# Side-chain substitutions in a minibinder against an aldehyde-activating protein

The target was the aldehyde-activating protein from Pseudomonadota.

Target sequence: MAGVTALRLSPFPSTRLNAGRISKERDMIKGSCACGAVRVEIDGTPQVLSYCHCSRCRKTAGAAAAFLIGKGSDVRVTAGQDAIKSFSPEGAVYGRFFCGECGSALGDLGLKEGSYAITASILDEDPGLRPAGHIFTGSKPDWYEICDGLDQYEGDFPSQS

Starting binder sequence: QSPSEKFRERLRAIDEKYPNAIADAWMLKQMLDDNPDKFDDPEFQAKMDRRIQQLRERAEAEQ

The two are predicted to dock like this:
Amino acid sequence: MAGVTALRLSPFPSTRLNAGRISKERDMIKGSCACGAVRVEIDGTPQVLSYCHCSRCRKTAGAAAAFLIGKGSDVRVTAGQDAIKSFSPEGAVYGRFFCGECGSALGDLGLKEGSYAITASILDEDPGLRPAGHIFTGSKPDWYEICDGLDQYEGDFPSQS
Amino acid sequence: QSPSEKFRERLRAIDEKYPNAIADAWMLKQMLDDNPDKFDDPEFQAKMDRRIQQLRERAEAEQ
Repeated sequence: MAGVTALRLSPFPSTRLNAGRISKERDMIKGSCACGAVRVEIDGTPQVLSYCHCSRCRKTAGAAAAFLIGKGSDVRVTAGQDAIKSFSPEGAVYGRFFCGECGSALGDLGLKEGSYAITASILDEDPGLRPAGHIFTGSKPDWYEICDGLDQYEGDFPSQS
Repeated sequence: QSPSEKFRERLRAIDEKYPNAIADAWMLKQMLDDNPDKFDDPEFQAKMDRRIQQLRERAEAEQ
């Protein structure tokens, strides 16, 4: 995204400028876990696709996990609701969901009035977006090297892990 | 009433009103979850205040 002195608040482009990559008429994005028990649908345009290097993302979804982020009310679980498990430490704002049968990381599904951050690994089709960059690289482990040239956002307060 | 709850309420309000700000609000929510020991730090509070205000102003301008 073109930078002015105020700098971007993050590596995420303005939604007004992100639409240039969406040329298809598809309204729905489908995803499923590795075993097929859990299926989800996203009915609406995601705001961004991004890699996240924070320790919670890395430990629950792998390095470097990419997440499709958008409005939580666009997400529906169409199969396997009873197979979905979650990890959410007491007091955390959001949980991390996964399939209890196969372990596939699903991301953060649970917001009807907020946002979703669904792991790109479960998407069954190309979402029509490409990663905008890497967030929380201050928490990236030294053994992982970013080689794609995308924007990197260290984060305001690096994680200790 | 906690500082964390106050920040979360402001971010939720932005999510509800400004769809174009959802990913940035999500990133700030992760900062809250990743820094639970910093809520009494005035520098952290000031930074969160500034970031949330900047996000709201940008979201309004793009609406």

All structures and binding outcomes described here were computed, and none was measured.

## Asp24 to Phe and Lys29 to His

This mutant was a poorer predicted binder than the starting design and was dropped. In the binder's second helix, Asp24 had made no lasting contact, and Lys29 had only grazed target Val93 and Ser115. The mutant could not be placed reliably, so its contacts offered no explanation.

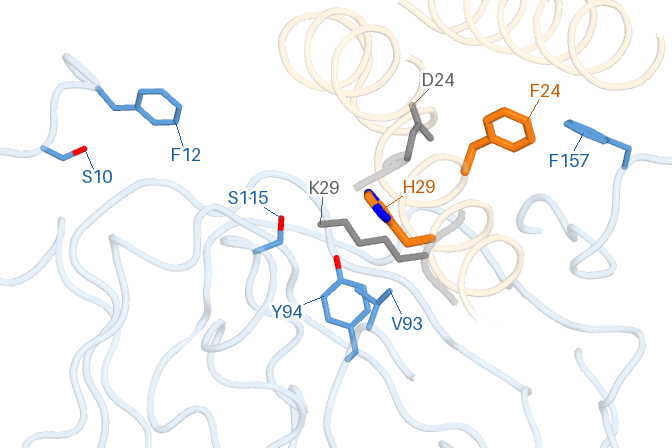
Lys29 to His and Asp24 to Phe, with old side chains gray, new ones orange, and target residues, including Val93 and Ser115, blue. Each close-up shows one of several predicted models, with close polar atoms joined by dashes; some don't hold up in repeat predictions, and the text doesn't count them.

## Gln30 to Trp and Arg58 to Asn

Predicted affinity was essentially unchanged, and the starting design stayed. In the second helix, Trp30 reached target Phe67, Ile69 and Ile135 and hydrogen-bonded to Tyr94, but gave up glutamine's bond to Arg96. Asn58, in the third helix, met target Ala6 and Leu7. Gains and losses may have cancelled.

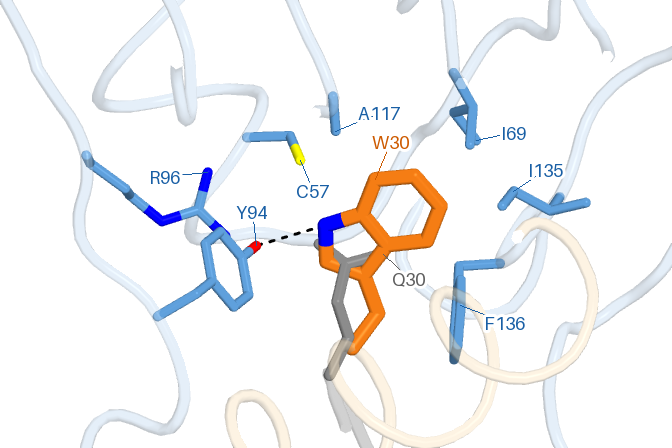
Gln30 to Trp, with target Tyr94, Arg96 and Phe136.

## Pro36 to Ile and Arg58 to Gln

The pair came out ahead in the prediction and was carried forward. Neither original residue had engaged the target consistently. Ile36, in a binder loop, now rested against target Gly91 and Ala92, while Gln58 hydrogen-bonded to the backbone of target Leu9. Either could have helped, as could a new salt bridge from binder Glu62 to target Arg8.

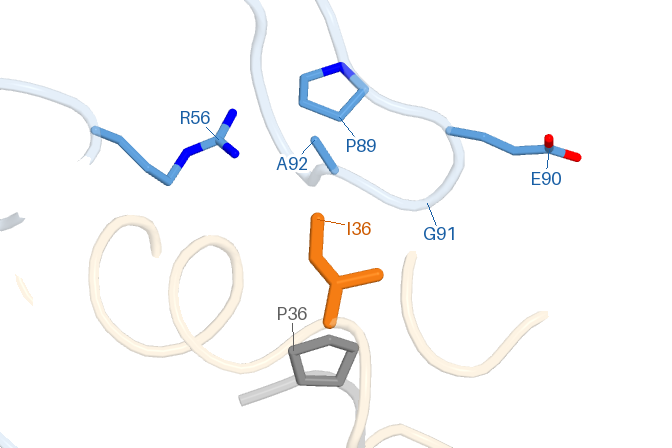
Pro36 to Ile, with target Gly91 and Ala92.

## Ile36 to Pro and Glu62 to Lys

Predicted affinity fell relative to the best design so far. Restoring proline removed the contact with target Gly91 and Ala92. In the third helix, Lys62 hydrogen-bonded to target Ser14, but its reversed charge could not maintain the bridge to target Arg8. Both losses plausibly contributed.

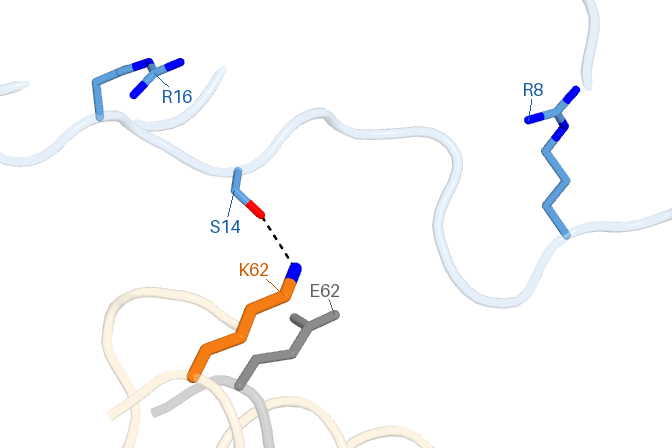
Glu62 to Lys, with target Arg8, Ser14 and Arg16.

## Asn35 to Asp, Ile36 to Val and Glu62 to Leu

This mutant scored far below the best design so far. Asn35, at the end of the second helix, had only brushed target Phe157, whereas Ile36 and Glu62 had supplied loop packing and a salt bridge. No dependable arrangement of the complex emerged, leaving the cause unresolved.

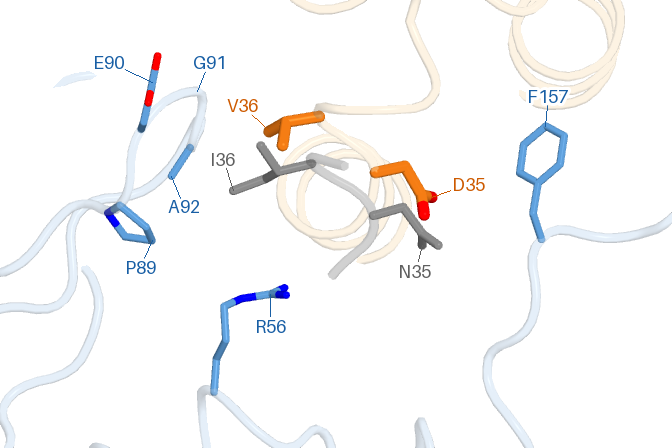
Ile36 to Val and Asn35 to Asp, with target Gly91, Ala92 and Phe157.

## Asp15 to Glu, Trp26 to Phe and Gln54 to Glu

These substitutions were predicted to stabilize the complex and were kept. In the second helix, Phe26 retained tryptophan's contacts with target Ile69 and Ala117, left Cys52, and added Phe67, Tyr94 and Ile135. The smaller ring may have fitted this hydrophobic patch better.

In the first helix, the longer Glu15 hydrogen-bonded to target Ser115, which aspartate had scarcely reached. Glu54, in the third, lost glutamine's contact with target Leu9.

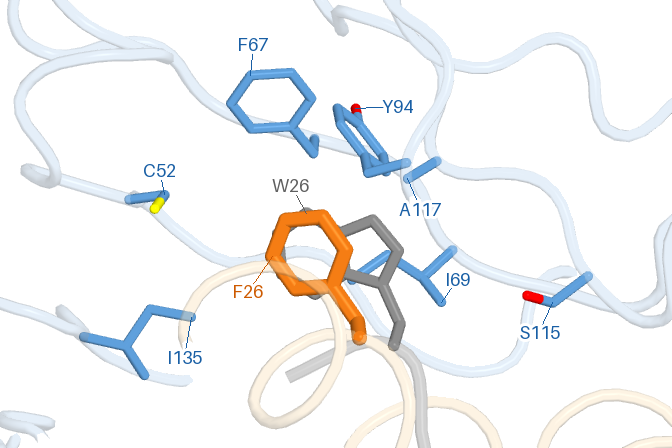
Trp26 to Phe, with target Phe67, Ile69, Tyr94 and Ala117.

## Arg8 to Phe, Glu15 to Arg and Arg51 to Met

The result was a far poorer predicted binder. In the first helix, binder Arg8 had paired with target Glu113, and Glu15 had bonded to target Ser115. Arg51, in the third, had hardly touched target Pro158. Disrupting the polar pairs may have mattered, but the modelled complex was too uncertain to tell.

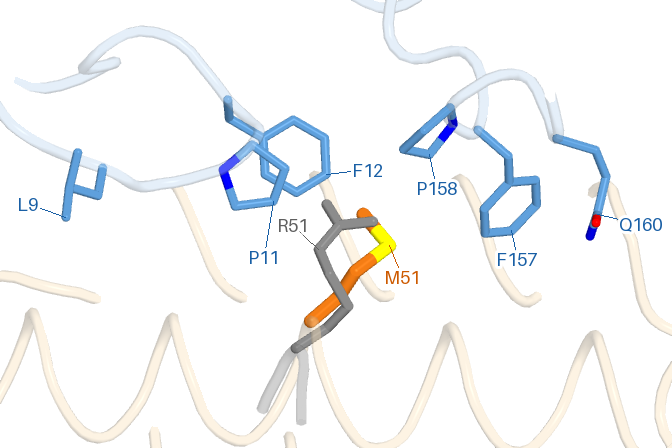
Arg51 to Met, with target Leu9, Phe157 and Pro158.

## Arg12 to His, Ala23 to Ile and Phe39 to Val

Predicted affinity fell sharply. Binder positions 12, in the first helix, and 39, in a loop, lost already faint contacts. In the second helix, Ile23 kept alanine's packing against target Phe12 and Val48 and added Gln47, but nearby Ile22 and Phe26 lost target Ser115 and Phe67, respectively. The branched side chain may have kept the helix from seating closely.

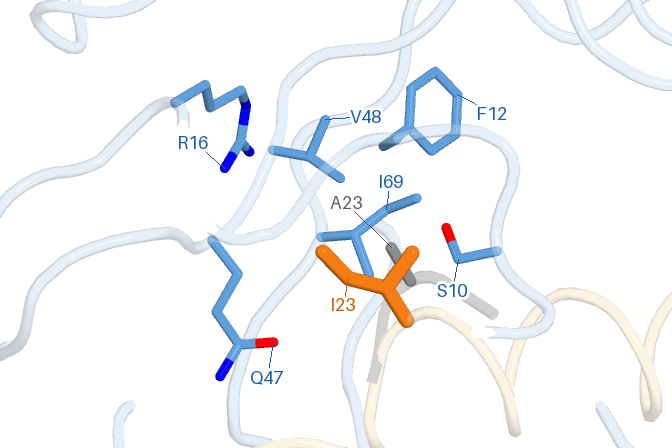
Ala23 to Ile, with target Phe12, Gln47 and Val48.

## Ile22 to Val, Asp24 to Pro and Phe44 to Ser

This combination came out far behind in the prediction, with no reliable placement on the target. Ile22 had lain against target Gln47, Gly70, Lys71 and Ser115, Asp24 had bonded to target Ser10, and Phe44, in the third helix, had met target Phe157. Smaller side chains could have weakened the packing, and proline, lacking a backbone hydrogen-bond donor, could have distorted the second helix.

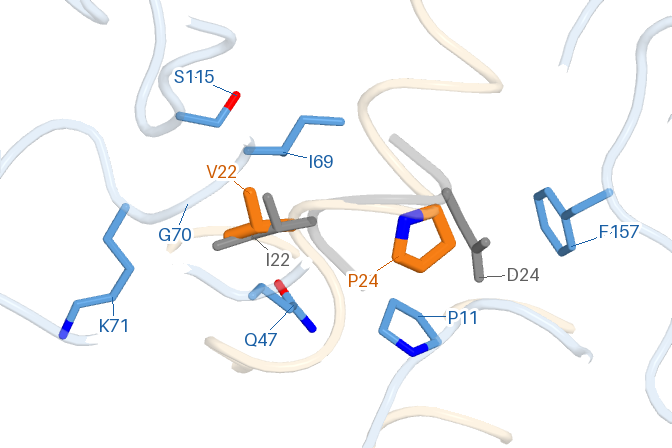
Ile22 to Val and Asp24 to Pro, with target Gln47, Gly70 and Lys71.

## Gln30 to Met and Met31 to Leu

Predicted affinity rose, and this mutant became the best design so far. Met30 gave up the hydrogen bond to target Arg96 and lay among target Phe67, Tyr94 and Phe136. Its flexible, sulfur-containing chain probably suited those aromatic rings. Neighbouring Leu31 preserved the contacts with target Phe136 and Phe157, and its share of the gain could not be separated.

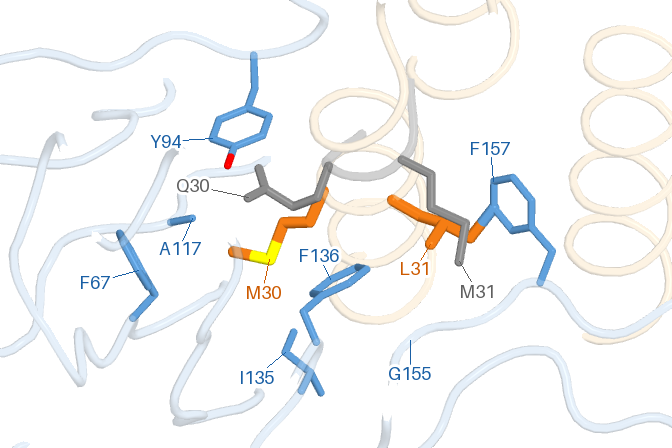
Gln30 to Met and Met31 to Leu, with target Phe67, Tyr94 and Phe136.

## Phe26 to His, Asp33 to Ala and Phe39 to Trp

Together these were predicted to destabilize the complex greatly. His26 hydrogen-bonded to target Ser115 but put a polar ring against target Ile69 and Ala117. In the second helix, Ala33 lost aspartate's salt bridges to target Arg56 and Arg96, while Trp39 added contact with target Gly91. Lost charge pairing and poorer hydrophobic packing were both plausible causes.

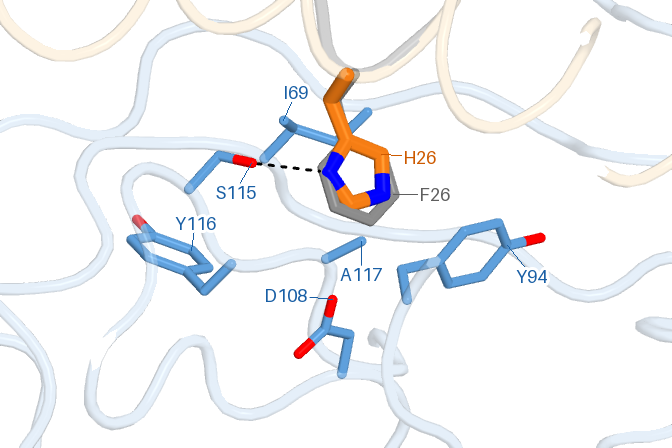
Phe26 to His, with target Ile69, Ser115 and Ala117.

## Glu15 to Asp and Leu31 to Met

This double reversion scored below the best design so far. Asp15 kept the contacts with target Gly114 and Ser115, Met31 held target Phe136 but lost Phe157, and binder Arg12 stopped packing against target Glu113. Methionine had reached Phe157 in earlier designs, so the contacts explained the result only partly.

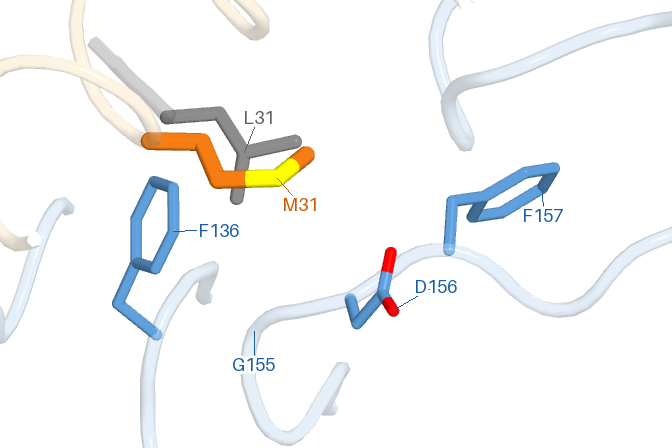
Leu31 to Met, with target Phe136 and Phe157.

## Ser4 to Phe and Arg51 to Gln

A large fall in predicted affinity followed. In the first helix, Phe4 only skimmed target Gly91, against which the small serine had packed. Gln51 stayed on target Phe157 but lost arginine's contact with Pro158 and its bond to the Leu9 backbone. Binder Phe26 also lost target Asp108 and Tyr116, suggesting that the disturbance reached the centre of the interface.

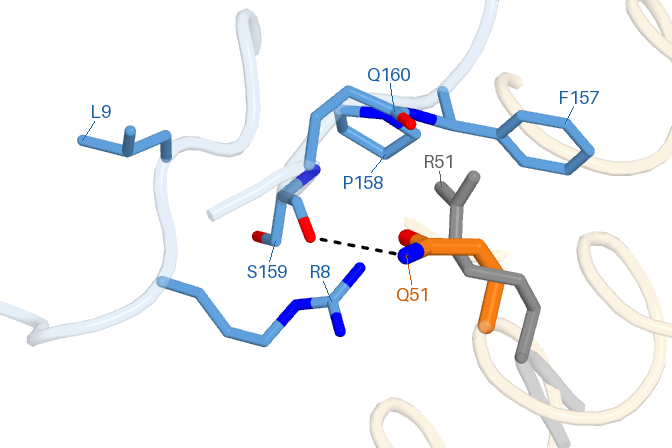
Arg51 to Gln, with target Leu9, Phe157 and Pro158.

## Asn20 to Val, Arg51 to Phe and Gln58 to Trp

The mutant came out behind in the prediction. Early in the second helix, Val20 lost asparagine's contacts with target Thr15 and Arg16. Phe51 lay against target Leu9 and Phe157 but could not donate arginine's hydrogen bond, and position 58 remained marginal. Nonpolar bulk apparently did not make up for the lost polar contacts.

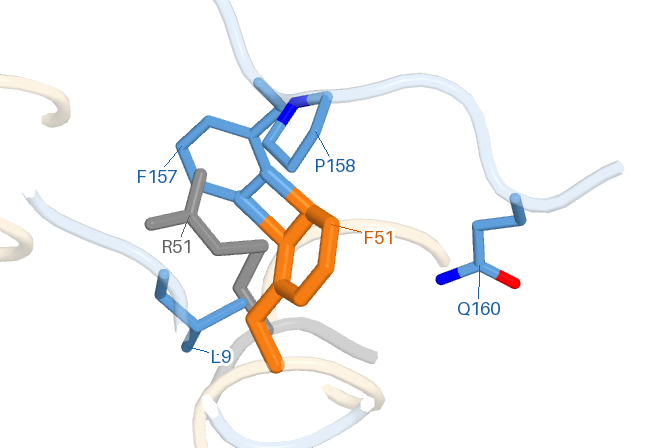
Arg51 to Phe, with target Leu9 and Phe157.

## Met27 to Phe and Phe39 to Tyr

This mutant was a better predicted binder, and both substitutions were retained. In the second helix, Met27 had touched target Phe12 and Ile135, whereas Phe27 spanned Val48, Ser50, Ile69, Ile135 and Phe157, probably covering this largely nonpolar surface more fully. Position 39 moved from target Val93 to Gly91, where tyrosine's hydroxyl allowed a hydrogen bond to the backbone. Either change could have produced the gain.

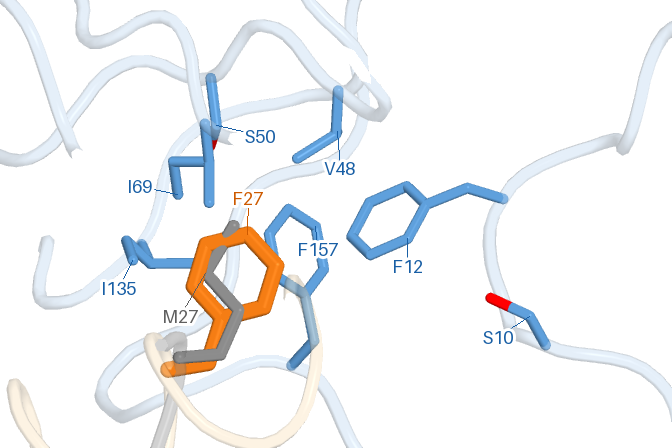
Met27 to Phe, with target Val48, Ile69, Ile135 and Phe157.

## Met30 to Gln and Leu31 to Met

Reverting this pair was predicted to destabilize the complex. Gln30 regained its bond to target Arg96 but lost Phe67 and Tyr94, Met31 exchanged target Phe136 for Phe157, and the binder shifted. This again suggested that well-fitted packing here was worth more than the hydrogen bond.

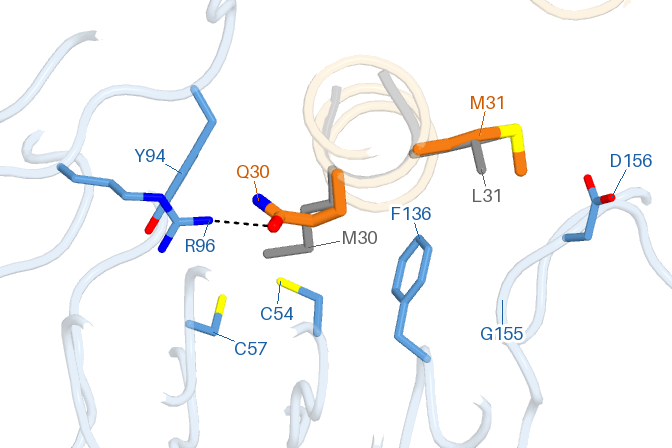
Met30 to Gln and Leu31 to Met, with target Tyr94, Arg96 and Phe136.

## Phe26 to Lys, Glu54 to Gln and Glu62 to Asp

The mutant scored below the best design so far. Lys26 kept most of phenylalanine's neighbours, formed a salt bridge with target Asp108 and bonded to target Ser115. These gains may not have repaid the cost of stripping water from a charged group. Binder positions 54 and 62 lost only glancing contacts.

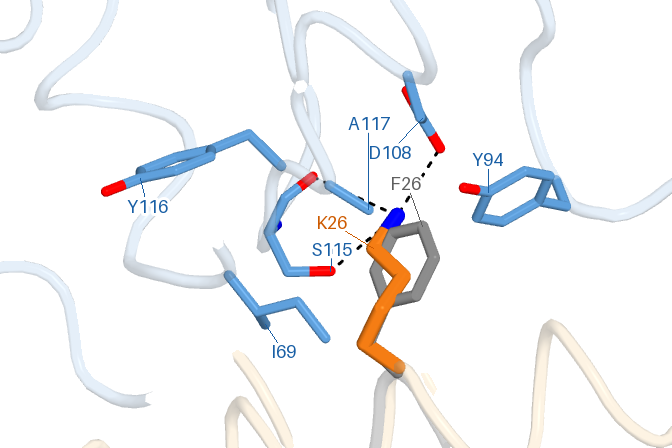
Phe26 to Lys, with target Tyr94, Asp108 and Ser115.

## Arg12 to Tyr and Met30 to Leu

Predicted affinity fell steeply. Tyr12 lost arginine's salt bridge to target Glu113 and its bond to the Lys112 backbone. Leu30 kept target Tyr94 and Phe136 but no longer reached Phe67, and the binder moved on the target. The missing charge, leucine's shorter reach, or both may have been responsible.

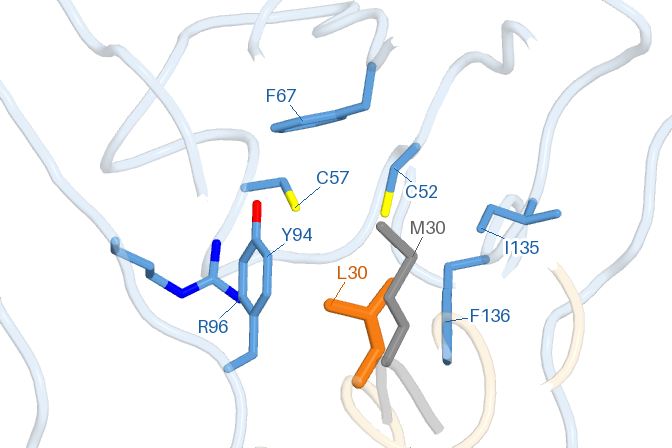
Met30 to Leu, with target Phe67, Tyr94 and Phe136.

## Phe26 to His and Arg51 to Leu

This pair came out far behind in the prediction. His26 again bonded to target Ser115 and lost Tyr116, while Leu51 replaced a salt bridge to target Asp156 with packing against Phe157. Each substitution probably mismatched the polarity of its site, although neither was tested alone.

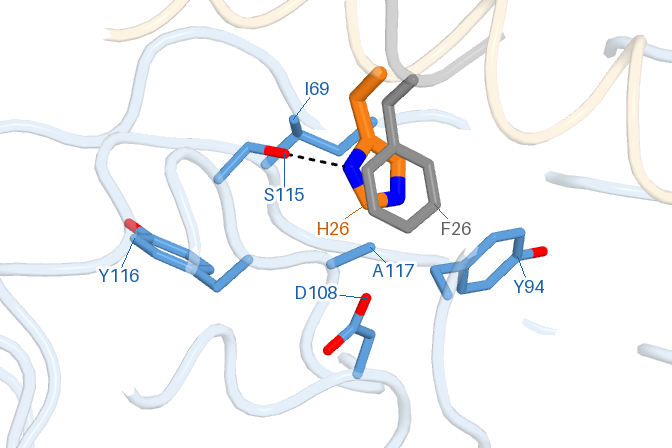
Phe26 to His, with target Ile69, Ser115 and Tyr116.

## The final design and what the predictions favored

The best design overall scored far above the start, and its interface was modelled with confidence. It carried Asp15 to Glu, Trp26 to Phe, Met27 to Phe, Gln30 to Met, Met31 to Leu, Pro36 to Ile, Phe39 to Tyr, Gln54 to Glu and Arg58 to Gln.

Final binder sequence: QSPSEKFRERLRAIEEKYPNAIADAFFLKMLLDDNIDKYDDPEFQAKMDRRIQELREQAEAEQ

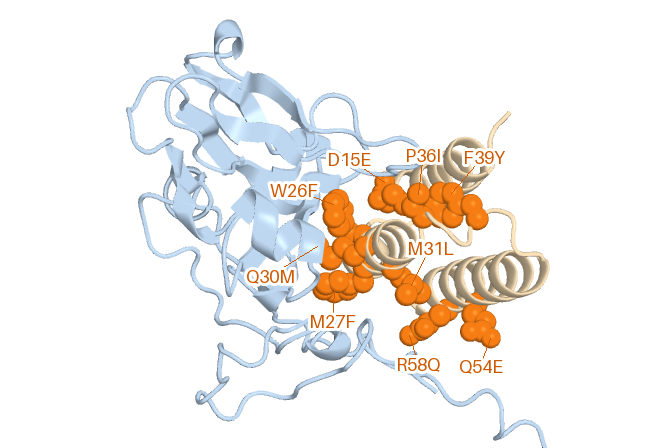
The final complex, with the target pale blue, the binder pale orange, and side chains that differ from the start as orange spheres.

Because substitutions always came in groups, preferences at single positions remained inferences. The predictions favored a hydrophobic face on the binder's second helix: Phe26 and Phe27 around target Ile69, flexible Met30 among target Phe67, Tyr94 and Phe136, and Leu31 against Phe136, with Ile22 and a small Ala23 completing the face.

Around this core, they favored polar partners: binder Arg8 and Arg12 for target Glu113, Glu15 for target Ser115, Asp33 for target Arg56 and Arg96, and Arg51 for target Asp156. In the binder's loop, nonpolar Ile36 and hydrogen-bonding Tyr39 suited target Gly91.

The predictions disfavored mutants with histidine or lysine at binder position 26, added bulk at 23, proline at 24 or leucine at 30, and all those that replaced Arg12, Asp33 or Arg51. A new hydrogen bond or salt bridge in the core did not by itself mark a better predicted binder.